Scientist: The target is a bacterial DUF1905 domain-containing protein: MLELNFEAELVEWRGPAPFFFAPIPSDCTGDIRAAAKLASYGWGVIPVTATIDGVAFTTSLFPKDGNYLLPLKVAVRKRHGITVGDRLSIGMSIVPLAV

The starting minibinder is: SKKFKRLFKNIKDNLDNYTPDELDDLTEIISFVIAFVLADALPPSVTKKQKDSFTKQAEAIDEASQRPGKTKEDAKAIYRAYYNLFIEILKAFQ

Colleague: All structures and outcomes here come from comparing computed models of the interface, not from measurement.

Scientist: Does the binder bind the target better with F4->V + L26->I?

Colleague: No, it is predicted to bind worse, so the starting design remains the parent sequence. Binder F4 rests against target Y41, W43 and V45, while L26 has no steady contact. The variant cannot be placed reliably on the target, so its contacts are unknown and neither substitution can be singled out.

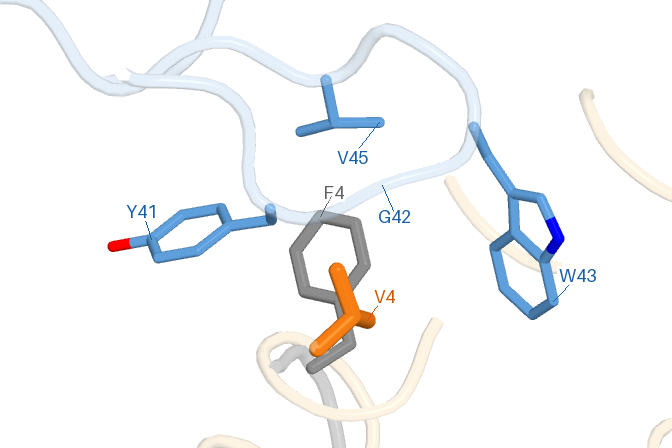
Binder F4->V near target Y41, W43 and V45, with the old side chain gray, the new one orange and target residues blue. These views use one predicted model apiece and draw its polar contacts as dashes; the text counts only contacts that most of the models share.

Scientist: Can you tell me how binding shifts, if at all, with S1->D + F32->Y + V37->I + L90->V?

Colleague: It shifts downward in the prediction, and the parent sequence stays. Binder S1, V37 and L90 all touch target W43, and binder F32 sits among target W13, F19, F21, F62 and P71. Both hydrophobic patches face altered side chains at once, and the modelled complex is too uncertain to show which change matters.

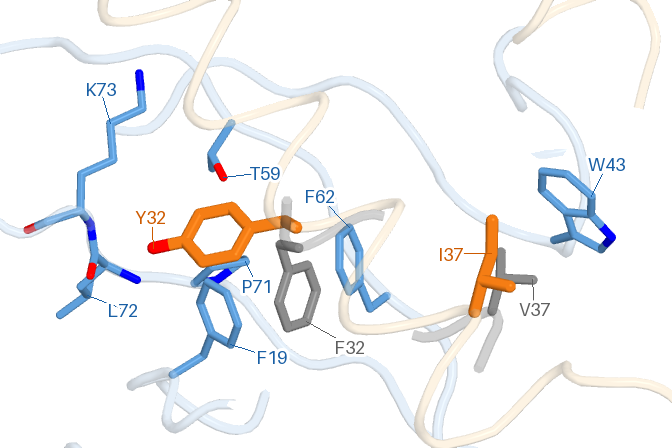
Binder F32->Y + V37->I, with target residues including F19, W43, F62 and P71.

Scientist: Does I29->D + D62->Y disrupt association with the target?

Colleague: No, predicted association is greatly promoted, and this becomes the parent sequence. On helix 2, binder I29 only leans against target K73, whereas D29 adds a salt bridge, and binder D25 now forms one with the same lysine. On helix 3, Y62 keeps the contact with target A17 and extends to P18. Binder D40 also settles against target K64. Pairing charges and laying a ring against a proline are both plausible gains, but this trial cannot separate them.

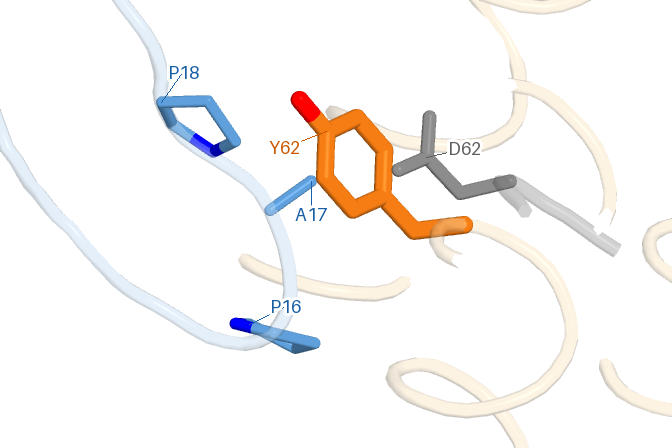
Binder D62->Y beside target P16, A17 and P18.

Scientist: Is binding worse or better with E59->Q?

Colleague: Neither; predicted binding is about the same, so E59 stays. Both side chains lie against target P16 from binder helix 3. Proline offers no charge to pair with, which may be why removing the acid matters little.

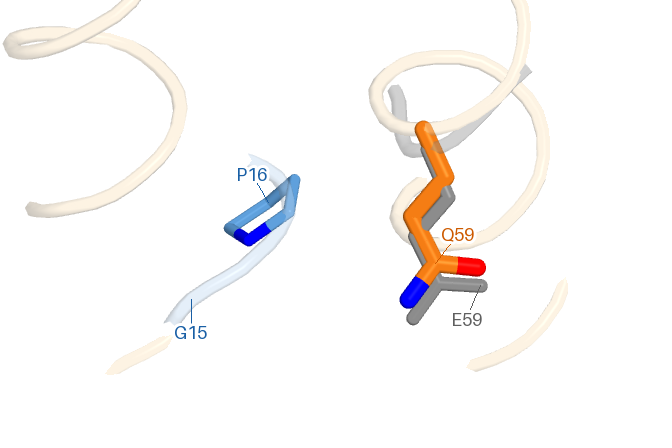
Binder E59->Q beside target G15 and P16.

Scientist: Should I expect D25->E to boost binding?

Colleague: No, expect little change, and D25 is retained. Either acid on binder helix 2 touches target K73 and forms a salt bridge with it. The flexible lysine can probably accommodate the extra length of glutamate.

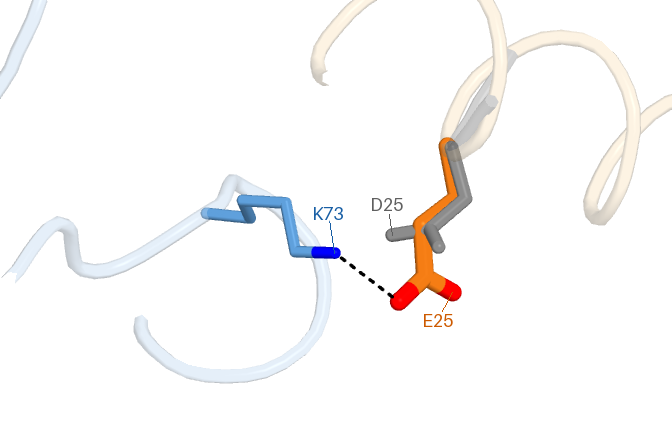
Binder D25->E beside target K73.

Scientist: Does the binder bind better with F4->H?

Colleague: No, about the same in the prediction, so F4 stays. Histidine meets target Y41, W43 and V45 just as phenylalanine does. Elsewhere, binder S1 gains a hydrogen bond to the backbone of target Y41 and a contact with G42, while binder D40 loses its packing against target K64. A smaller, more polar ring seems acceptable on this part of helix 1.

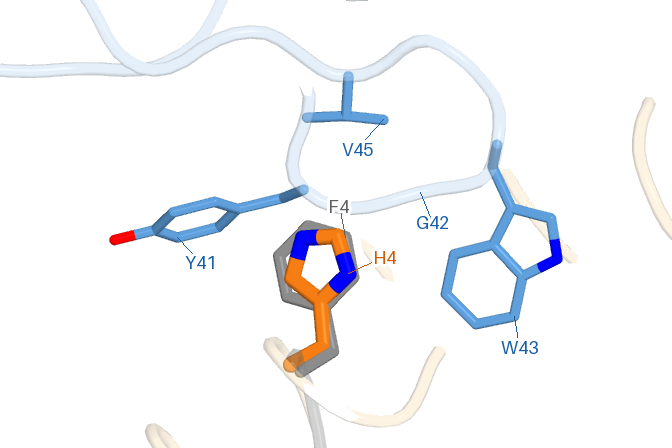
Binder F4->H near target Y41, G42, W43 and V45.

Scientist: How does binding shift, if at all, with E28->D + A58->S?

Colleague: Predicted binding shifts downward, and neither is kept. Binder E28 touches target K73 and V74 and hydrogen-bonds to the V74 backbone, but the shorter D28 retains only the K73 contact. Binder S58 meets target P16 as alanine does. Lost reach at position 28 is the likelier cause, though the serine may contribute.

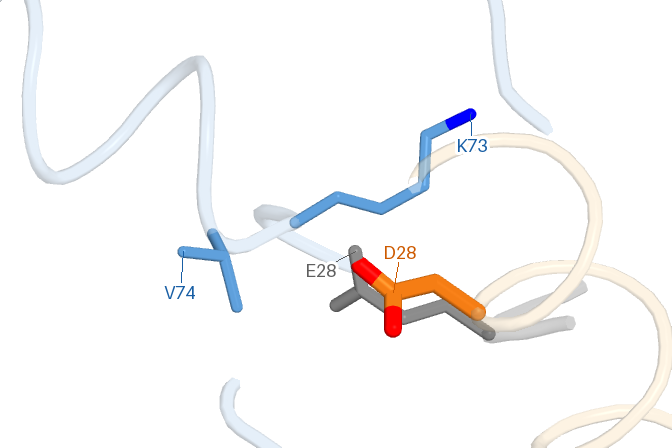
Binder E28->D beside target K73 and V74.

Scientist: Does S1->I disrupt the association?

Colleague: Yes, modelled association is severely disrupted, so S1 stays. Both serine and isoleucine touch target W43 from the binder's N-terminal loop, so the contacts do not explain the large drop.

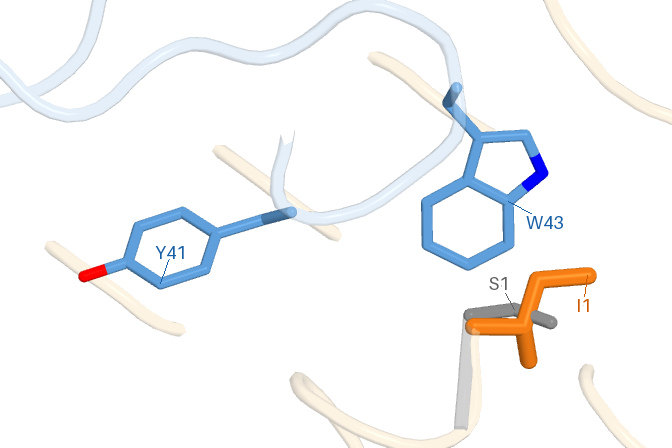
Binder S1->I near target Y41 and W43.

Scientist: Is binding worse or better with F4->M + D29->M?

Colleague: Worse, by prediction, and the parent sequence stands. Binder M4 preserves the contacts with target Y41, W43 and V45. M29, however, gives up both the salt bridge and the packing with target K73, and binder D25 stops packing against that lysine too. This suggests the acid at 29 matters, although it is not changed alone.

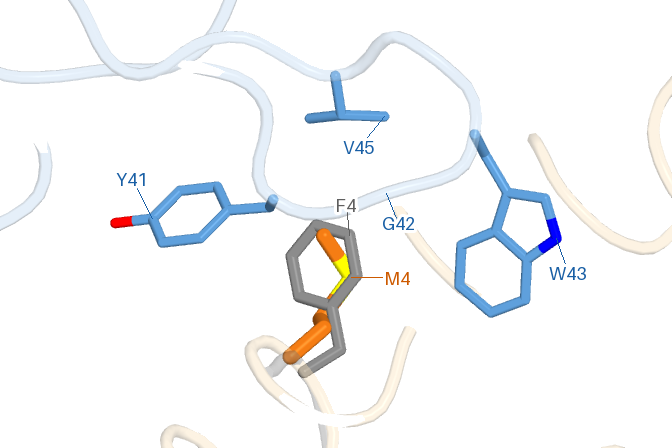
Binder F4->M near target Y41, G42, W43 and V45.

Scientist: Should I expect a boost from K3->F + S31->M?

Colleague: No, expect a decline, so both are dropped. Binder F3 still touches target Y41 but lacks the lysine's hydrogen bond to the backbone of target S40. Binder M31 meets target F19 as serine does, and binder D25 loses its packing against target K73. Added bulk at either position could be responsible, as could the lost contacts.

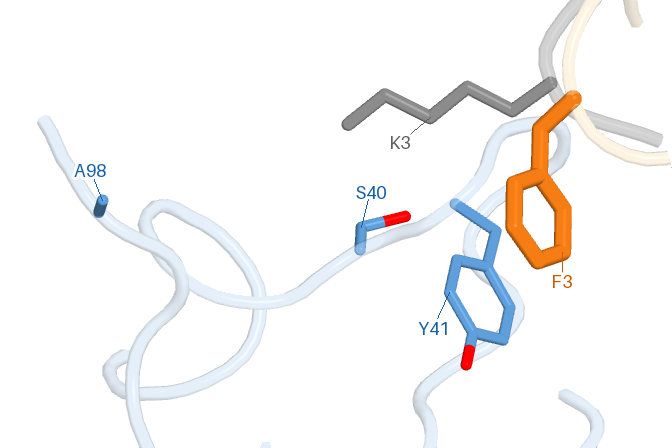
Binder K3->F near target S40, Y41 and A98.

Scientist: Does the binder bind better with F32->L?

Colleague: Yes, it is predicted to bind better, and L32 joins the parent sequence. In the preceding parent, F32 reaches from helix 2 to target W13, F19, F62 and P71. Leucine trades W13 for F21 and keeps the rest, while binder D40 loses its packing against target K64. As the only substitution, leucine earns the credit, perhaps because a smaller branched side chain fits among these target rings more easily than another rigid ring.

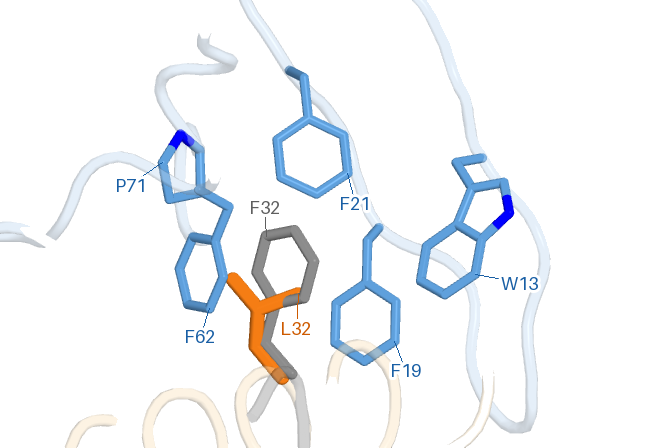
Binder F32->L among target W13, F19, F21, F62 and P71.

Scientist: Can you tell me whether binding shifts with K3->L + F93->M?

Colleague: It hardly shifts in the prediction, and the pair is not adopted. Binder K3 now only rests on target Y41, which leucine also does. On binder helix 4, methionine takes over phenylalanine's contact with target W43. Both contacts appear open to more than one kind of side chain.

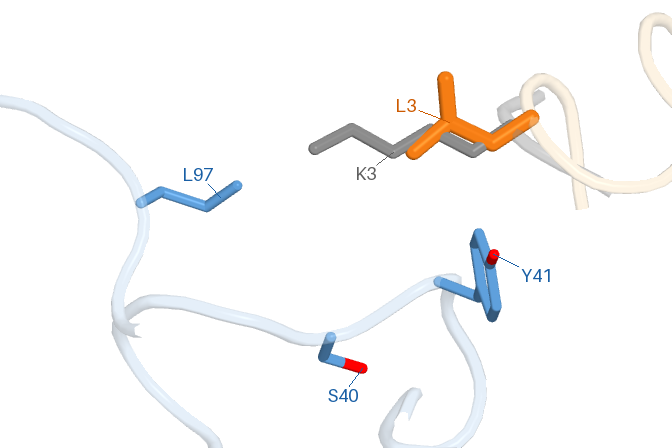
Binder K3->L near target S40, Y41 and L97.

Scientist: Does F4->L + A41->V + S53->N + F93->M disrupt association?

Colleague: No, predicted association is promoted, and all four enter the parent sequence. Binder L4 holds on to target Y41 and W43 but lets go of V45. Binder V41 meets target W43 as alanine does, M93 only grazes it, and position 53 has no steady contact either way. Binder S1 gains a contact with target G42, while binder D29 stops packing against target K73 but keeps its salt bridge. The side chains around W43 may fit better as a group, but no single substitution can be credited.

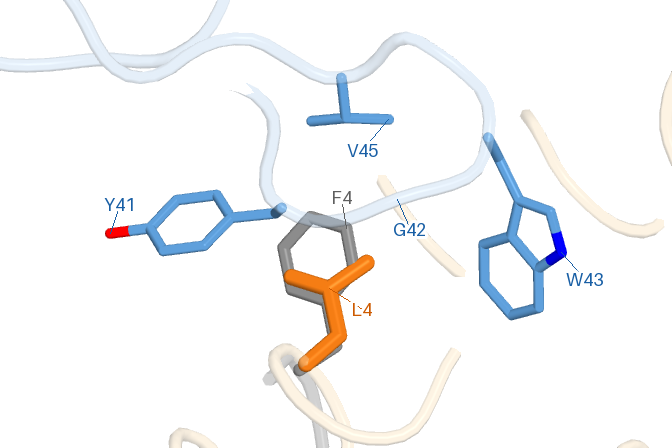
Binder F4->L near target Y41, G42, W43 and V45.

Scientist: Should I expect S31->A + N53->S + E59->Q + D74->E to boost binding?

Colleague: No, expect about the same, and none is kept. Binder A31 still touches target F19, and binder Q59 still touches target P16. Binder positions 53 and 74 make no lasting contact before or after. Returning to serine at 53 without evident cost hints that asparagine contributes little.

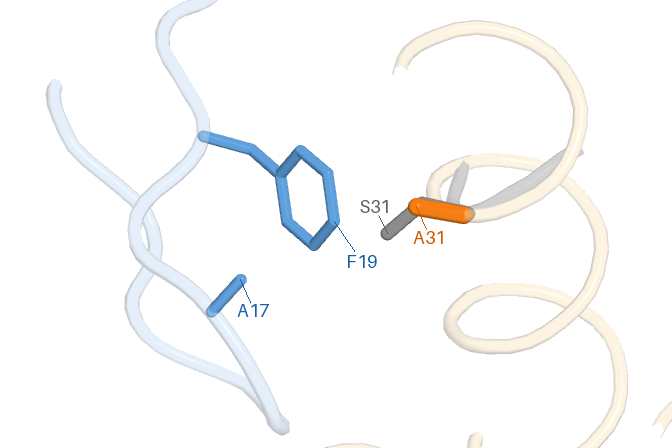
Binder S31->A beside target A17 and F19.

Scientist: Does the binder bind better with E28->R + L90->I?

Colleague: No, the prediction is worse, so the parent sequence stays. Binder R28 loses the contact and backbone hydrogen bond with target V74. It instead bonds to the backbone of target P18 and lies against F19 and K73. Binder I90 touches target W43 as leucine does. Losing V74 and placing a positive charge beside K73 could explain the decline, though the isoleucine cannot be excluded.

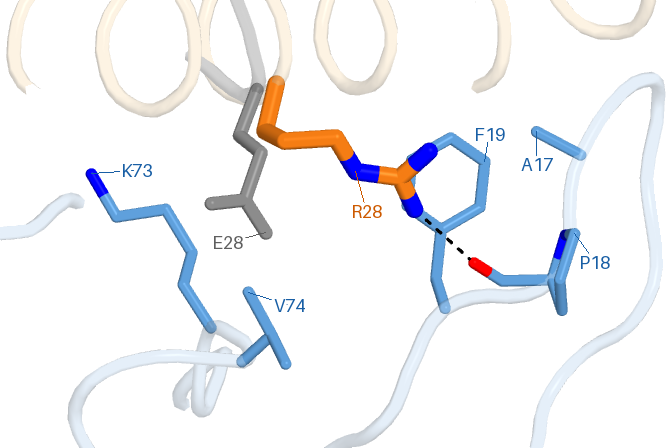
Binder E28->R near target P18, F19, K73 and V74.

Scientist: Is binding worse or better with K3->T + E59->I + Y62->F + M93->W?

Colleague: Worse in the model, and all are set aside. Binder T3, I59 and F62 keep their respective contacts with target Y41, P16 and the A17 and P18 pair. Binder W93 rests against target W43, which methionine only brushes. With no contact lost, the cause is unclear.

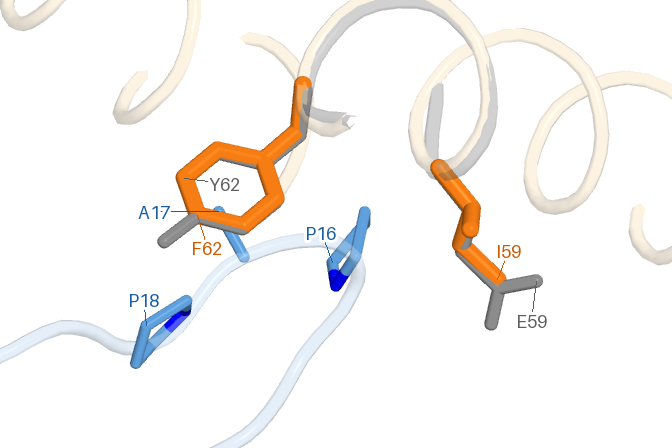
Binder Y62->F + E59->I beside target P16, A17 and P18.

Scientist: How does binding shift, if at all, with I30->M + S31->A + E59->Q + I78->V?

Colleague: Predicted binding stays about level, and the parent sequence is unchanged. Binder positions 30 and 78 have no stable target contact, while A31 and Q59 preserve those with target F19 and P16. Binder S1 loses its contact with target G42, apparently at little cost.

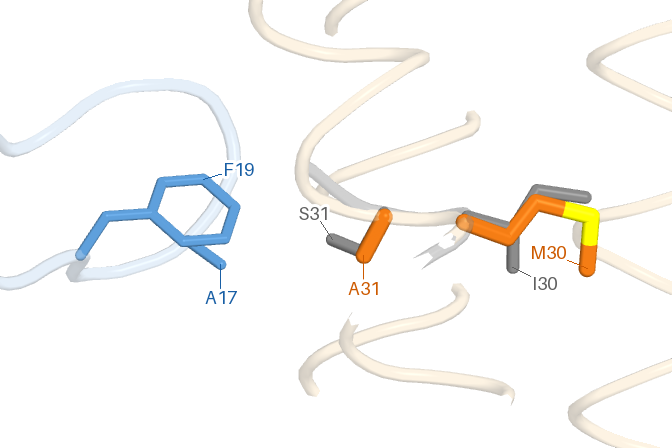
Binder S31->A + I30->M, with target A17 and F19.

Scientist: Does Y79->F disrupt association?

Colleague: No, computed association is essentially unaffected, and Y79 stays. Neither ring on binder helix 4 makes steady contact with the target, so the hydroxyl probably has no role at the interface.

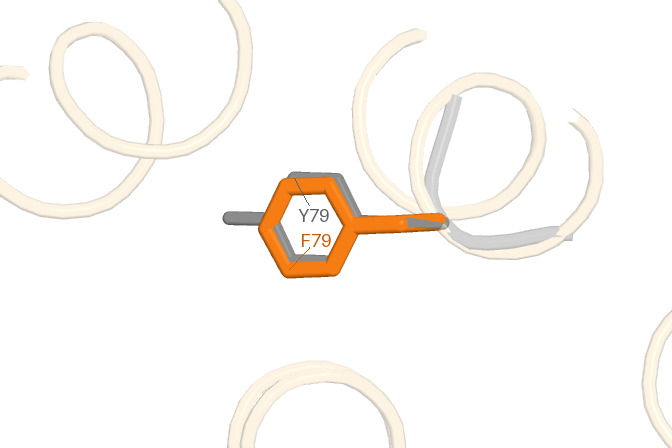
Binder Y79->F, with no target residue close enough to be drawn.

Scientist: Is binding worse or better with V37->P?

Colleague: Far worse, by prediction, so V37 stays. Proline touches target W43 as valine does, but its neighbours rearrange. Binder F36 leaves target V45 and P63 for F21 and K64, binder V33 picks up target W43, and binder S1 loses its hydrogen bond to the target Y41 backbone. Proline cannot donate a helical backbone hydrogen bond, so it probably distorts helix 2, which carries much of the interface.

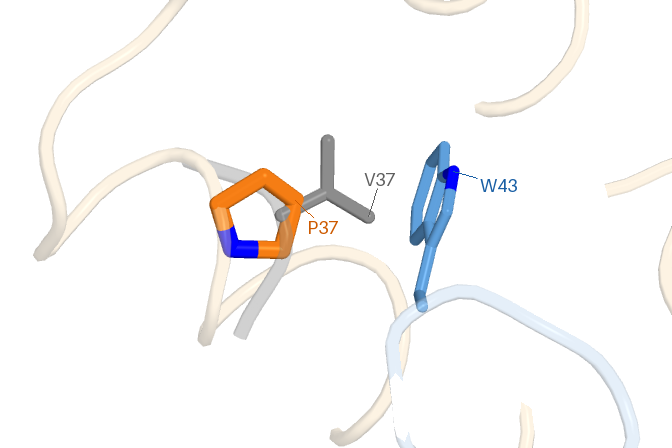
Binder V37->P beside target W43.

Scientist: Which design ranks best overall?

Colleague: The one carrying F4->L + I29->D + F32->L + A41->V + S53->N + D62->Y + F93->M. It is predicted to bind far better than the start, with a confidently modelled interface.

Its sequence is: SKKLKRLFKNIKDNLDNYTPDELDDLTEDISLVIAFVLADVLPPSVTKKQKDNFTKQAEAIYEASQRPGKTKEDAKAIYRAYYNLFIEILKAMQ

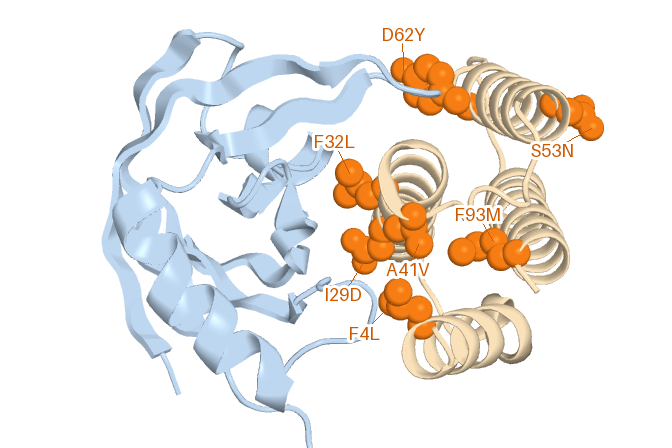
The whole final complex, with the target pale blue, the binder pale orange and side chains that differ from the start as orange spheres.

Scientist: What does this target want from a binder?

Colleague: The predictions favor an unbroken helix 2 with a hydrophobic face and acids at either end of it. Binder L32 fits among target F19, F21, F62 and P71, where leucine outranks phenylalanine. Binder V33, A35, F36 and A39 extend that face, though no trial varies them. Target W43 is surrounded by binder L4, F36, V37, V41, F86 and L90, so nonpolar side chains suit it, although histidine is tolerated at 4.

For the polar contacts, the predictions favor acids at binder 25 and 29 to pair with target K73, and glutamate at 28 to reach the target V74 backbone, while binder D40 pairs with target K64. Tyrosine at binder 62 covers target A17 and P18. The support for positions 28, 29 and 62 comes from combined substitutions, so it is less certain than that for 32.

The clearest things to avoid are proline at binder 37 and isoleucine in place of S1. Variants that shorten E28, reverse its charge or remove the acid at 29 also rank lower. Conservative changes at binder 25, 31, 59 and 79 make little predicted difference.